Client: The target is the bacterial RNA-binding protein KhpA: MKKLALLLVQTIVSHPEDVSVSEEISQDGLISLRLKVNPEDMGEVIGKSGKIIKAVRSLVKTSALKNGKHITLDLVDNNLT

The starting antibody Fv is: VH: QVQLQESGPGLVQPSQSLSITCTVSGFSLTHYIMHWVRQSPGKGLEWLGVIYLRGNLDYNAAFISRLSISKDNSKSQVFFKMNSLQTNDTAIYFCVRANRTGLALEYWGQGTLVTVSA VL: DVLMTQTPLSLPVSLGDQASISCRSSQTVKFENYGDILEWYLQKPGQSPKLLIYKASNRQSGVPDRFSGSGSGTDFTLKISRVEAADLGVYYCFQMLHSPYTFGGGTKLEIK

Where does it sit?

Consultant: Against helices bearing Glu40, Glu44, Ile46 and Arg57, and loops bearing Ser14, Lys48, Ser49 and Asp77. All structures and binding effects here are computed, not measured. Numbering is sequential along each chain. Binder residues are marked HC or LC, for heavy or light chain; unmarked residues are the target's.

Client: Is it true that HC Leu57 to Thr, LC Leu38 to Phe and LC Asn58 to Glu would leave binding unaffected?

Consultant: Yes, predicted binding is essentially unaffected. HC Thr57, in CDR-H2, loses the leucine's backbone hydrogen bond to Lys48, while HC Arg54 gains a salt bridge with Glu44, perhaps compensating. Neither LC position holds the target. The start remains the incumbent, our best design so far.

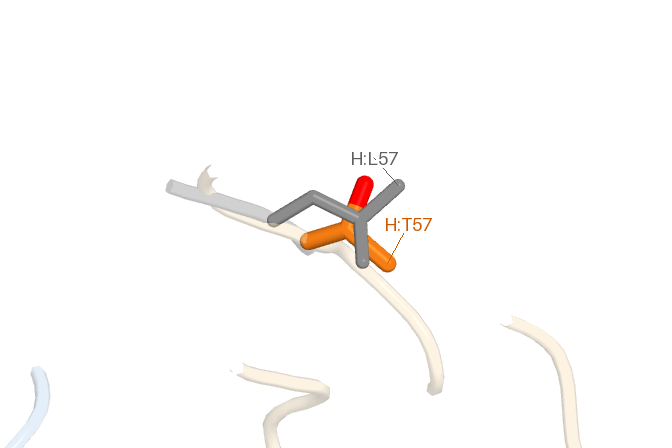
HC Leu57 to Thr, old side chain gray and new orange, with no target residue (otherwise blue) near enough to draw. Dashes in these pictures mark polar contacts in a single prediction; the text follows the consensus of the predictions, so the two can differ.

Client: If we introduced HC Tyr52 to Asn, HC Leu57 to Asn and HC Arg100 to Ile, should we expect improvement?

Consultant: No, expect no meaningful change. HC Asn52 hydrogen-bonds to Glu44 instead of packing against it, but HC Asn57 loses the Lys48 bond. In CDR-H3, HC Ile100 rests against Glu40 as arginine does. The incumbent stays.

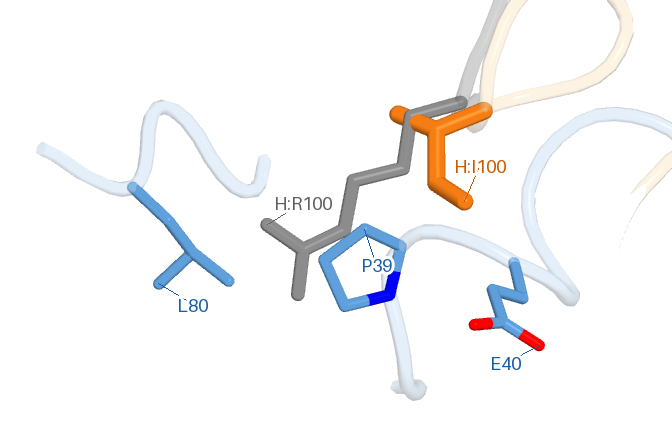
HC Arg100 to Ile, with Pro39, Glu40 and Leu80.

Client: Would HC Arg54 to Tyr, HC Arg100 to His and LC Glu32 to Tyr disrupt binding?

Consultant: Yes, predicted binding suffers. HC Tyr54 still touches Ser14 but loses arginine's hydrogen bonds to the Ile12 and Val13 backbone. LC Tyr32 replaces a salt bridge to Arg57 with packing. HC His100 adds contact with Pro39, apparently too little to repay those polar losses.

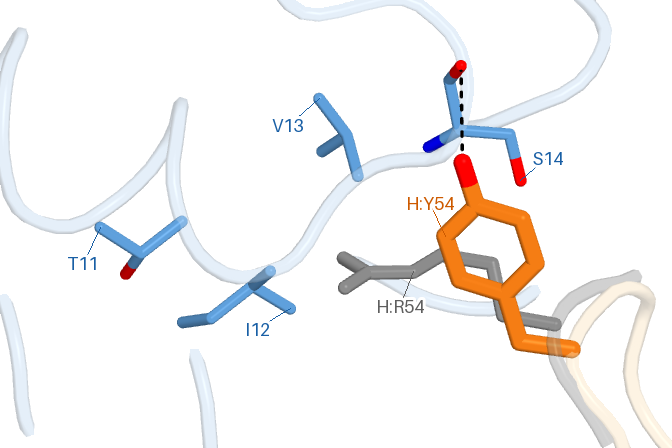
HC Arg54 to Tyr, with Thr11, Ile12, Val13 and Ser14.

Client: Were the binder to carry HC Leu53 to Val, HC Thr101 to Pro and LC Lys55 to Leu, how would it fare?

Consultant: Likely far worse than the incumbent. The shorter HC Val53 no longer reaches Glu40, HC Pro101 loses packing against Pro39, and neutral LC Leu55 gives up the Asp77 salt bridge. HC His31 also releases Glu40, so the blame cannot be assigned to one change.

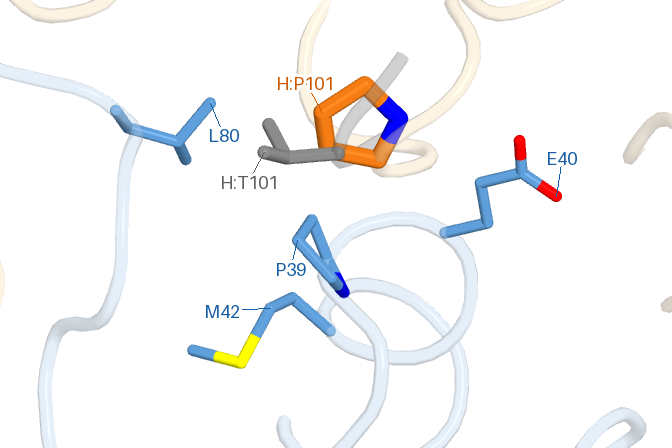
HC Thr101 to Pro, with Pro39, Glu40, Met42 and Leu80.

Client: What does LC Asn33 to Met do to binding?

Consultant: Nothing notable is predicted. This CDR-L1 asparagine only grazes Asp74, and methionine finds no lasting contact, so the incumbent stands.

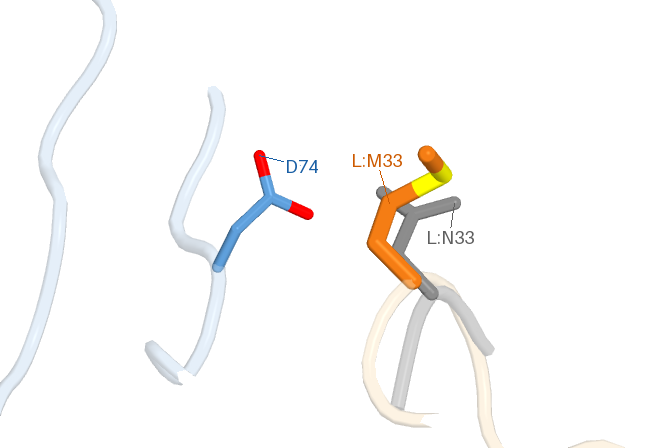
LC Asn33 to Met, with Asp74.

Client: Is it true that HC Asp58 to Glu, HC Thr101 to Tyr and HC Leu103 to His would leave binding unaffected?

Consultant: No, predicted binding drops. HC Glu58 and HC Tyr101 add hydrogen bonds to the backbones of Lys48 and Leu80, respectively. However, polar HC His103 abandons the leucine's patch on Gly43 and Ile46, and backbone bonds to Lys48 and Ser49 disappear elsewhere. Those losses seem to dominate.

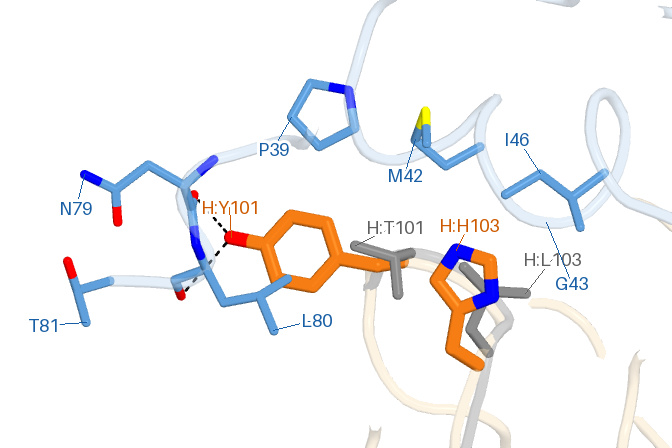
HC Thr101 to Tyr and HC Leu103 to His, with Pro39, Gly43, Ile46 and Leu80.

Client: If we introduced LC Asn33 to Tyr, should we expect improvement?

Consultant: No, expect much the same binding. The ring lies against Asp74, but an aromatic face probably gains little from a carboxylate. We still keep the start.

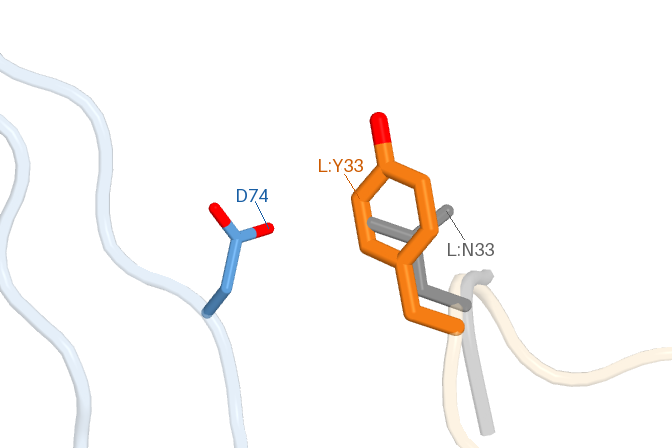
LC Asn33 to Tyr, with Asp74.

Client: Would LC Asn33 to Met, LC Leu38 to Phe and LC Ser99 to Pro disrupt binding?

Consultant: No, they enhance predicted binding, and this mutant becomes the incumbent. In CDR-L3, LC Pro99 trades serine's backbone bond to Ser49 for packing against Lys48. LC His98 now hydrogen-bonds to Ser49, and LC Leu97 packs there. LC Met33 and LC Phe38 make no stable contact. Proline may steady the loop, though its effect is not isolated.

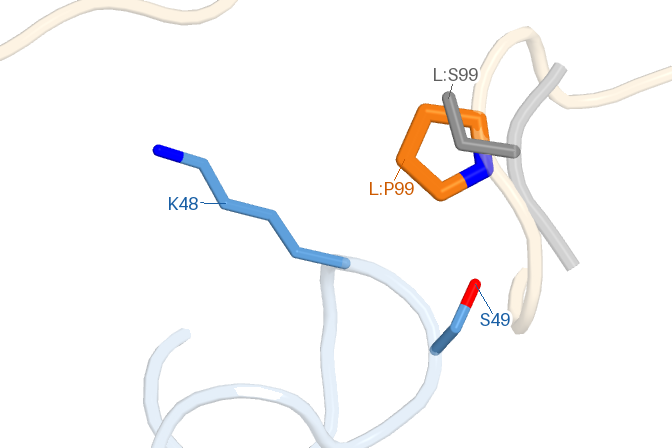
LC Ser99 to Pro, with Lys48 and Ser49.

Client: Were it to carry HC Tyr52 to Asp and LC Tyr101 to His, how would it fare?

Consultant: Likely better, so both changes are carried forward. The HC tyrosine's packing against Glu44 goes, as does the LC tyrosine's faint contact with Gly47 and Lys48. Neither replacement grips the target, but the pose shifts. LC Met33 now nestles among Ile53, Lys54, Arg57 and Leu73, bonding backbone to backbone with Leu75, while HC Arg100 has a salt bridge with Glu40. Removing bulk may allow this new seating.

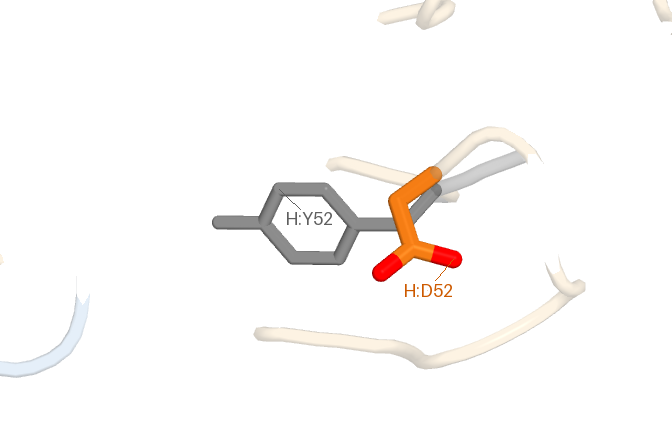
HC Tyr52 to Asp, the old binder overlaid on the new pose, with no target residue near enough to draw.

Client: What do HC Arg100 to Tyr, HC Thr101 to Tyr and LC Met33 to Asn do?

Consultant: They greatly weaken predicted binding. HC Tyr100 offers Glu40 a hydrogen bond instead of a salt bridge, HC Tyr101 loses contact with Met42, and LC Asn33 loses all the methionine's contacts. The pose moves, bringing HC Asp52 near the like-charged Glu44.

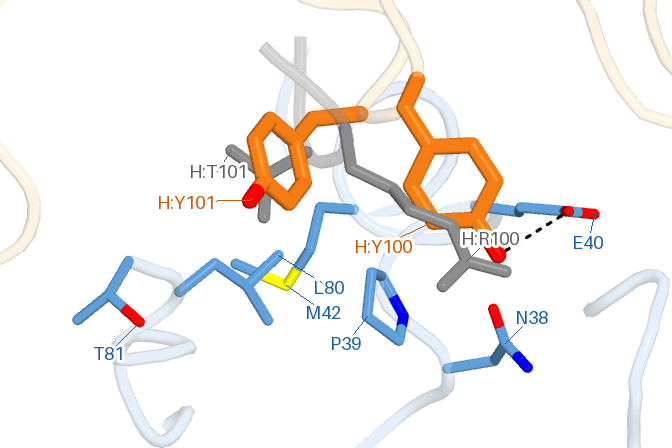
HC Thr101 to Tyr and HC Arg100 to Tyr, with Pro39, Glu40, Met42 and Leu80.

Client: Is it true that LC Met33 to Tyr would leave binding unaffected?

Consultant: No, predicted binding falls sharply. Tyrosine merely brushes Asp74, the Leu75 backbone bond is gone, and the pose shifts. Flexible methionine seems to fit a pocket that the rigid ring cannot. Tyrosine was probably harmless earlier because that pocket was not yet in use.

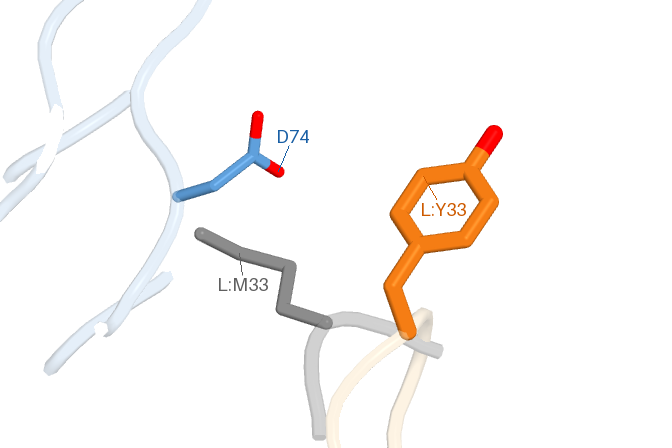
LC Met33 to Tyr, the old binder overlaid on the new pose, with Asp74.

Client: If we introduced HC Arg100 to Tyr alone, should we expect improvement?

Consultant: No, expect a steep decline. Tyrosine keeps contact with Pro39 but loses Glu40, salt bridge included. Positive charge appears important in this pose. When isoleucine was tolerated here, arginine had no such bridge to lose.

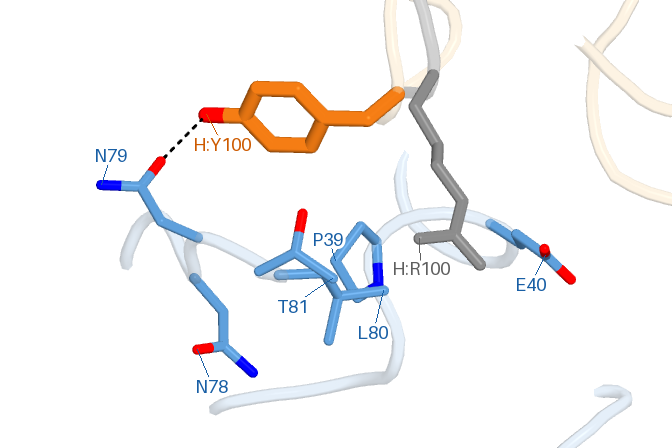
HC Arg100 to Tyr, with Pro39, Glu40 and Leu80.

Client: Would LC Phe31 to Val disrupt binding?

Consultant: No, it improves predicted binding and gives a new incumbent. This CDR-L1 phenylalanine covers Ile46, Gly50, Ile53 and Lys54, whereas valine hardly reaches the target. Yet HC Asp58 gains a salt bridge with Lys48, HC Leu103 packs against Ile46, and LC Leu97 bonds backbone to backbone with Ser49, although HC Thr101 loses its Gly43 bond. The ring may have been holding neighbouring loops away.

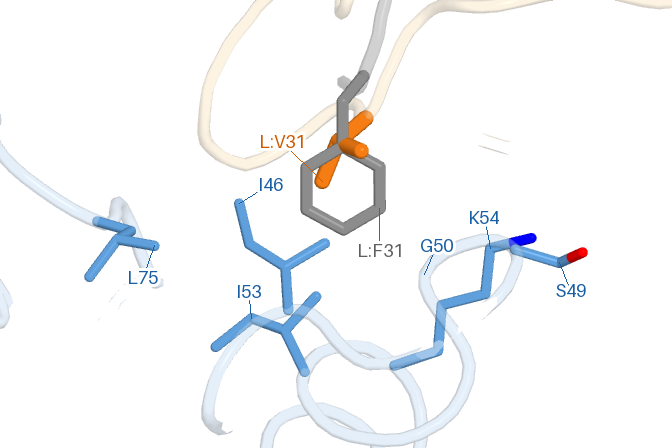
LC Phe31 to Val, with Ile46, Gly50, Ile53 and Lys54.

Client: Were it to carry HC Arg100 to Phe and LC Tyr54 to Leu, how would it fare?

Consultant: Likely far worse. HC Phe100 lies against Pro39 and Glu40 but cannot form the salt bridge. LC position 54, in the framework, has no stable contact either way. The lost charge is the likelier cause, given the result with tyrosine alone.

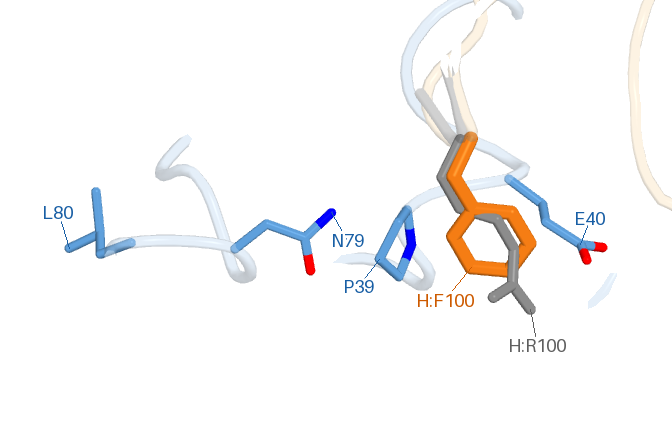
HC Arg100 to Phe, with Pro39, Glu40 and Leu80.

Client: What do HC Thr101 to Leu, LC Glu32 to Trp and LC Leu97 to Tyr do?

Consultant: They severely weaken predicted binding, leaving no reliable pose. In the incumbent, HC Thr101 fits against Pro39 and Met42, LC Leu97 holds Ser49, and LC Glu32 skims Arg57 and Asp74. All three replacements are larger, so crowding is plausible, but there are no trustworthy new contacts to show it.

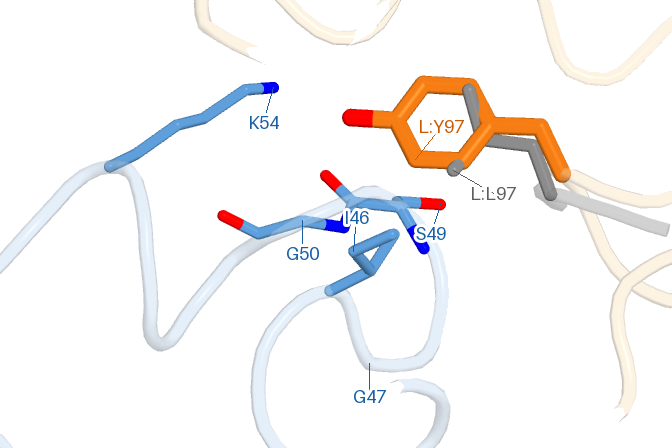
LC Leu97 to Tyr, with Ile46, Gly47, Ser49 and Gly50.

Client: Is it true that LC Leu97 to His and LC His98 to Asn would leave binding unaffected?

Consultant: No, predicted binding declines. Both CDR-L3 positions keep their hydrogen bonds to Ser49, though LC Asn98 loses the histidine's packing there. That small loss only partly explains the result.

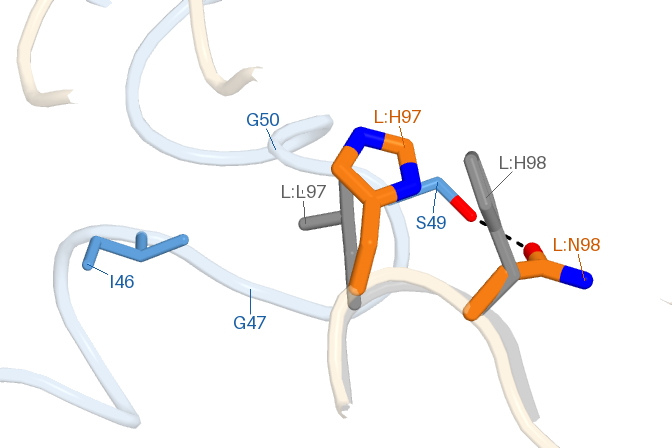
LC Leu97 to His and LC His98 to Asn, with Ile46, Gly47, Ser49 and Gly50.

Client: If we introduced HC Thr101 to Ile, HC Leu103 to Thr and LC Tyr34 to Trp, should we expect improvement?

Consultant: No, expect a large decline, with no dependable pose. The original residues all meet Met42, and LC Tyr34 also touches Ile46 and Leu75 and hydrogen-bonds to Asp77. Tryptophan lacks that hydroxyl, and threonine offers less hydrophobic surface than leucine, but the individual effects cannot be separated.

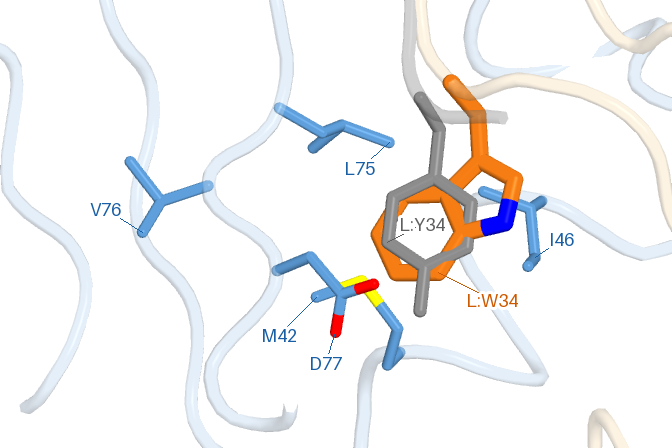
LC Tyr34 to Trp, with Met42, Ile46, Leu75 and Asp77.

Client: Which design is best overall?

Consultant: The mutant carrying HC Asp52 with LC Val31, LC Met33, LC Phe38, LC Pro99 and LC His101. It is predicted to bind far better than the start, with a confidently modelled interface: VH: QVQLQESGPGLVQPSQSLSITCTVSGFSLTHYIMHWVRQSPGKGLEWLGVIDLRGNLDYNAAFISRLSISKDNSKSQVFFKMNSLQTNDTAIYFCVRANRTGLALEYWGQGTLVTVSA VL: DVLMTQTPLSLPVSLGDQASISCRSSQTVKVEMYGDIFEWYLQKPGQSPKLLIYKASNRQSGVPDRFSGSGSGTDFTLKISRVEAADLGVYYCFQMLHPPHTFGGGTKLEIK

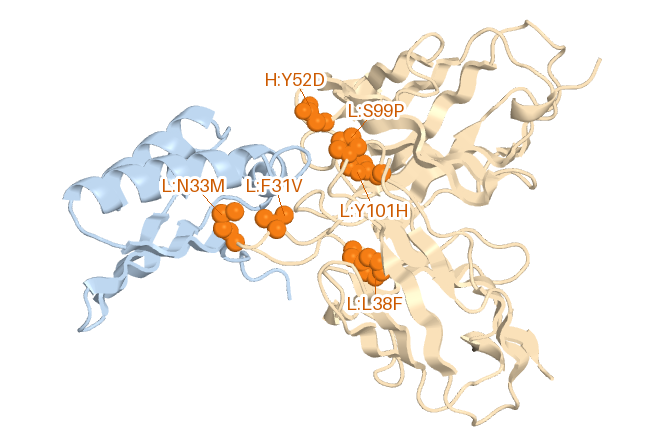
The final complex, target pale blue and binder pale orange, with side chains differing from the start as orange spheres.

Client: What does this target want from a binder?

Consultant: The predictions most clearly favor flexible, hydrophobic LC Met33 in the Ile53 and Leu73 pocket, positive HC Arg100 against Glu40, and a small side chain at LC position 31.

With less direct evidence, they favor HC Thr101, HC Leu103 and LC Tyr34 around Met42 and Ile46, and LC Leu97, LC His98 and LC Pro99 along Lys48 and Ser49. Complementary charges complete the interface: HC Arg54 with Glu44, HC Asp58 with Lys48, and LC Lys55 with Asp77.

In this pose, they disfavor aromatic replacements at HC position 100 and LC position 33, and several bulkier side chains at once. More contact at one position is not always better, since a smaller residue may let the rest of the binder settle.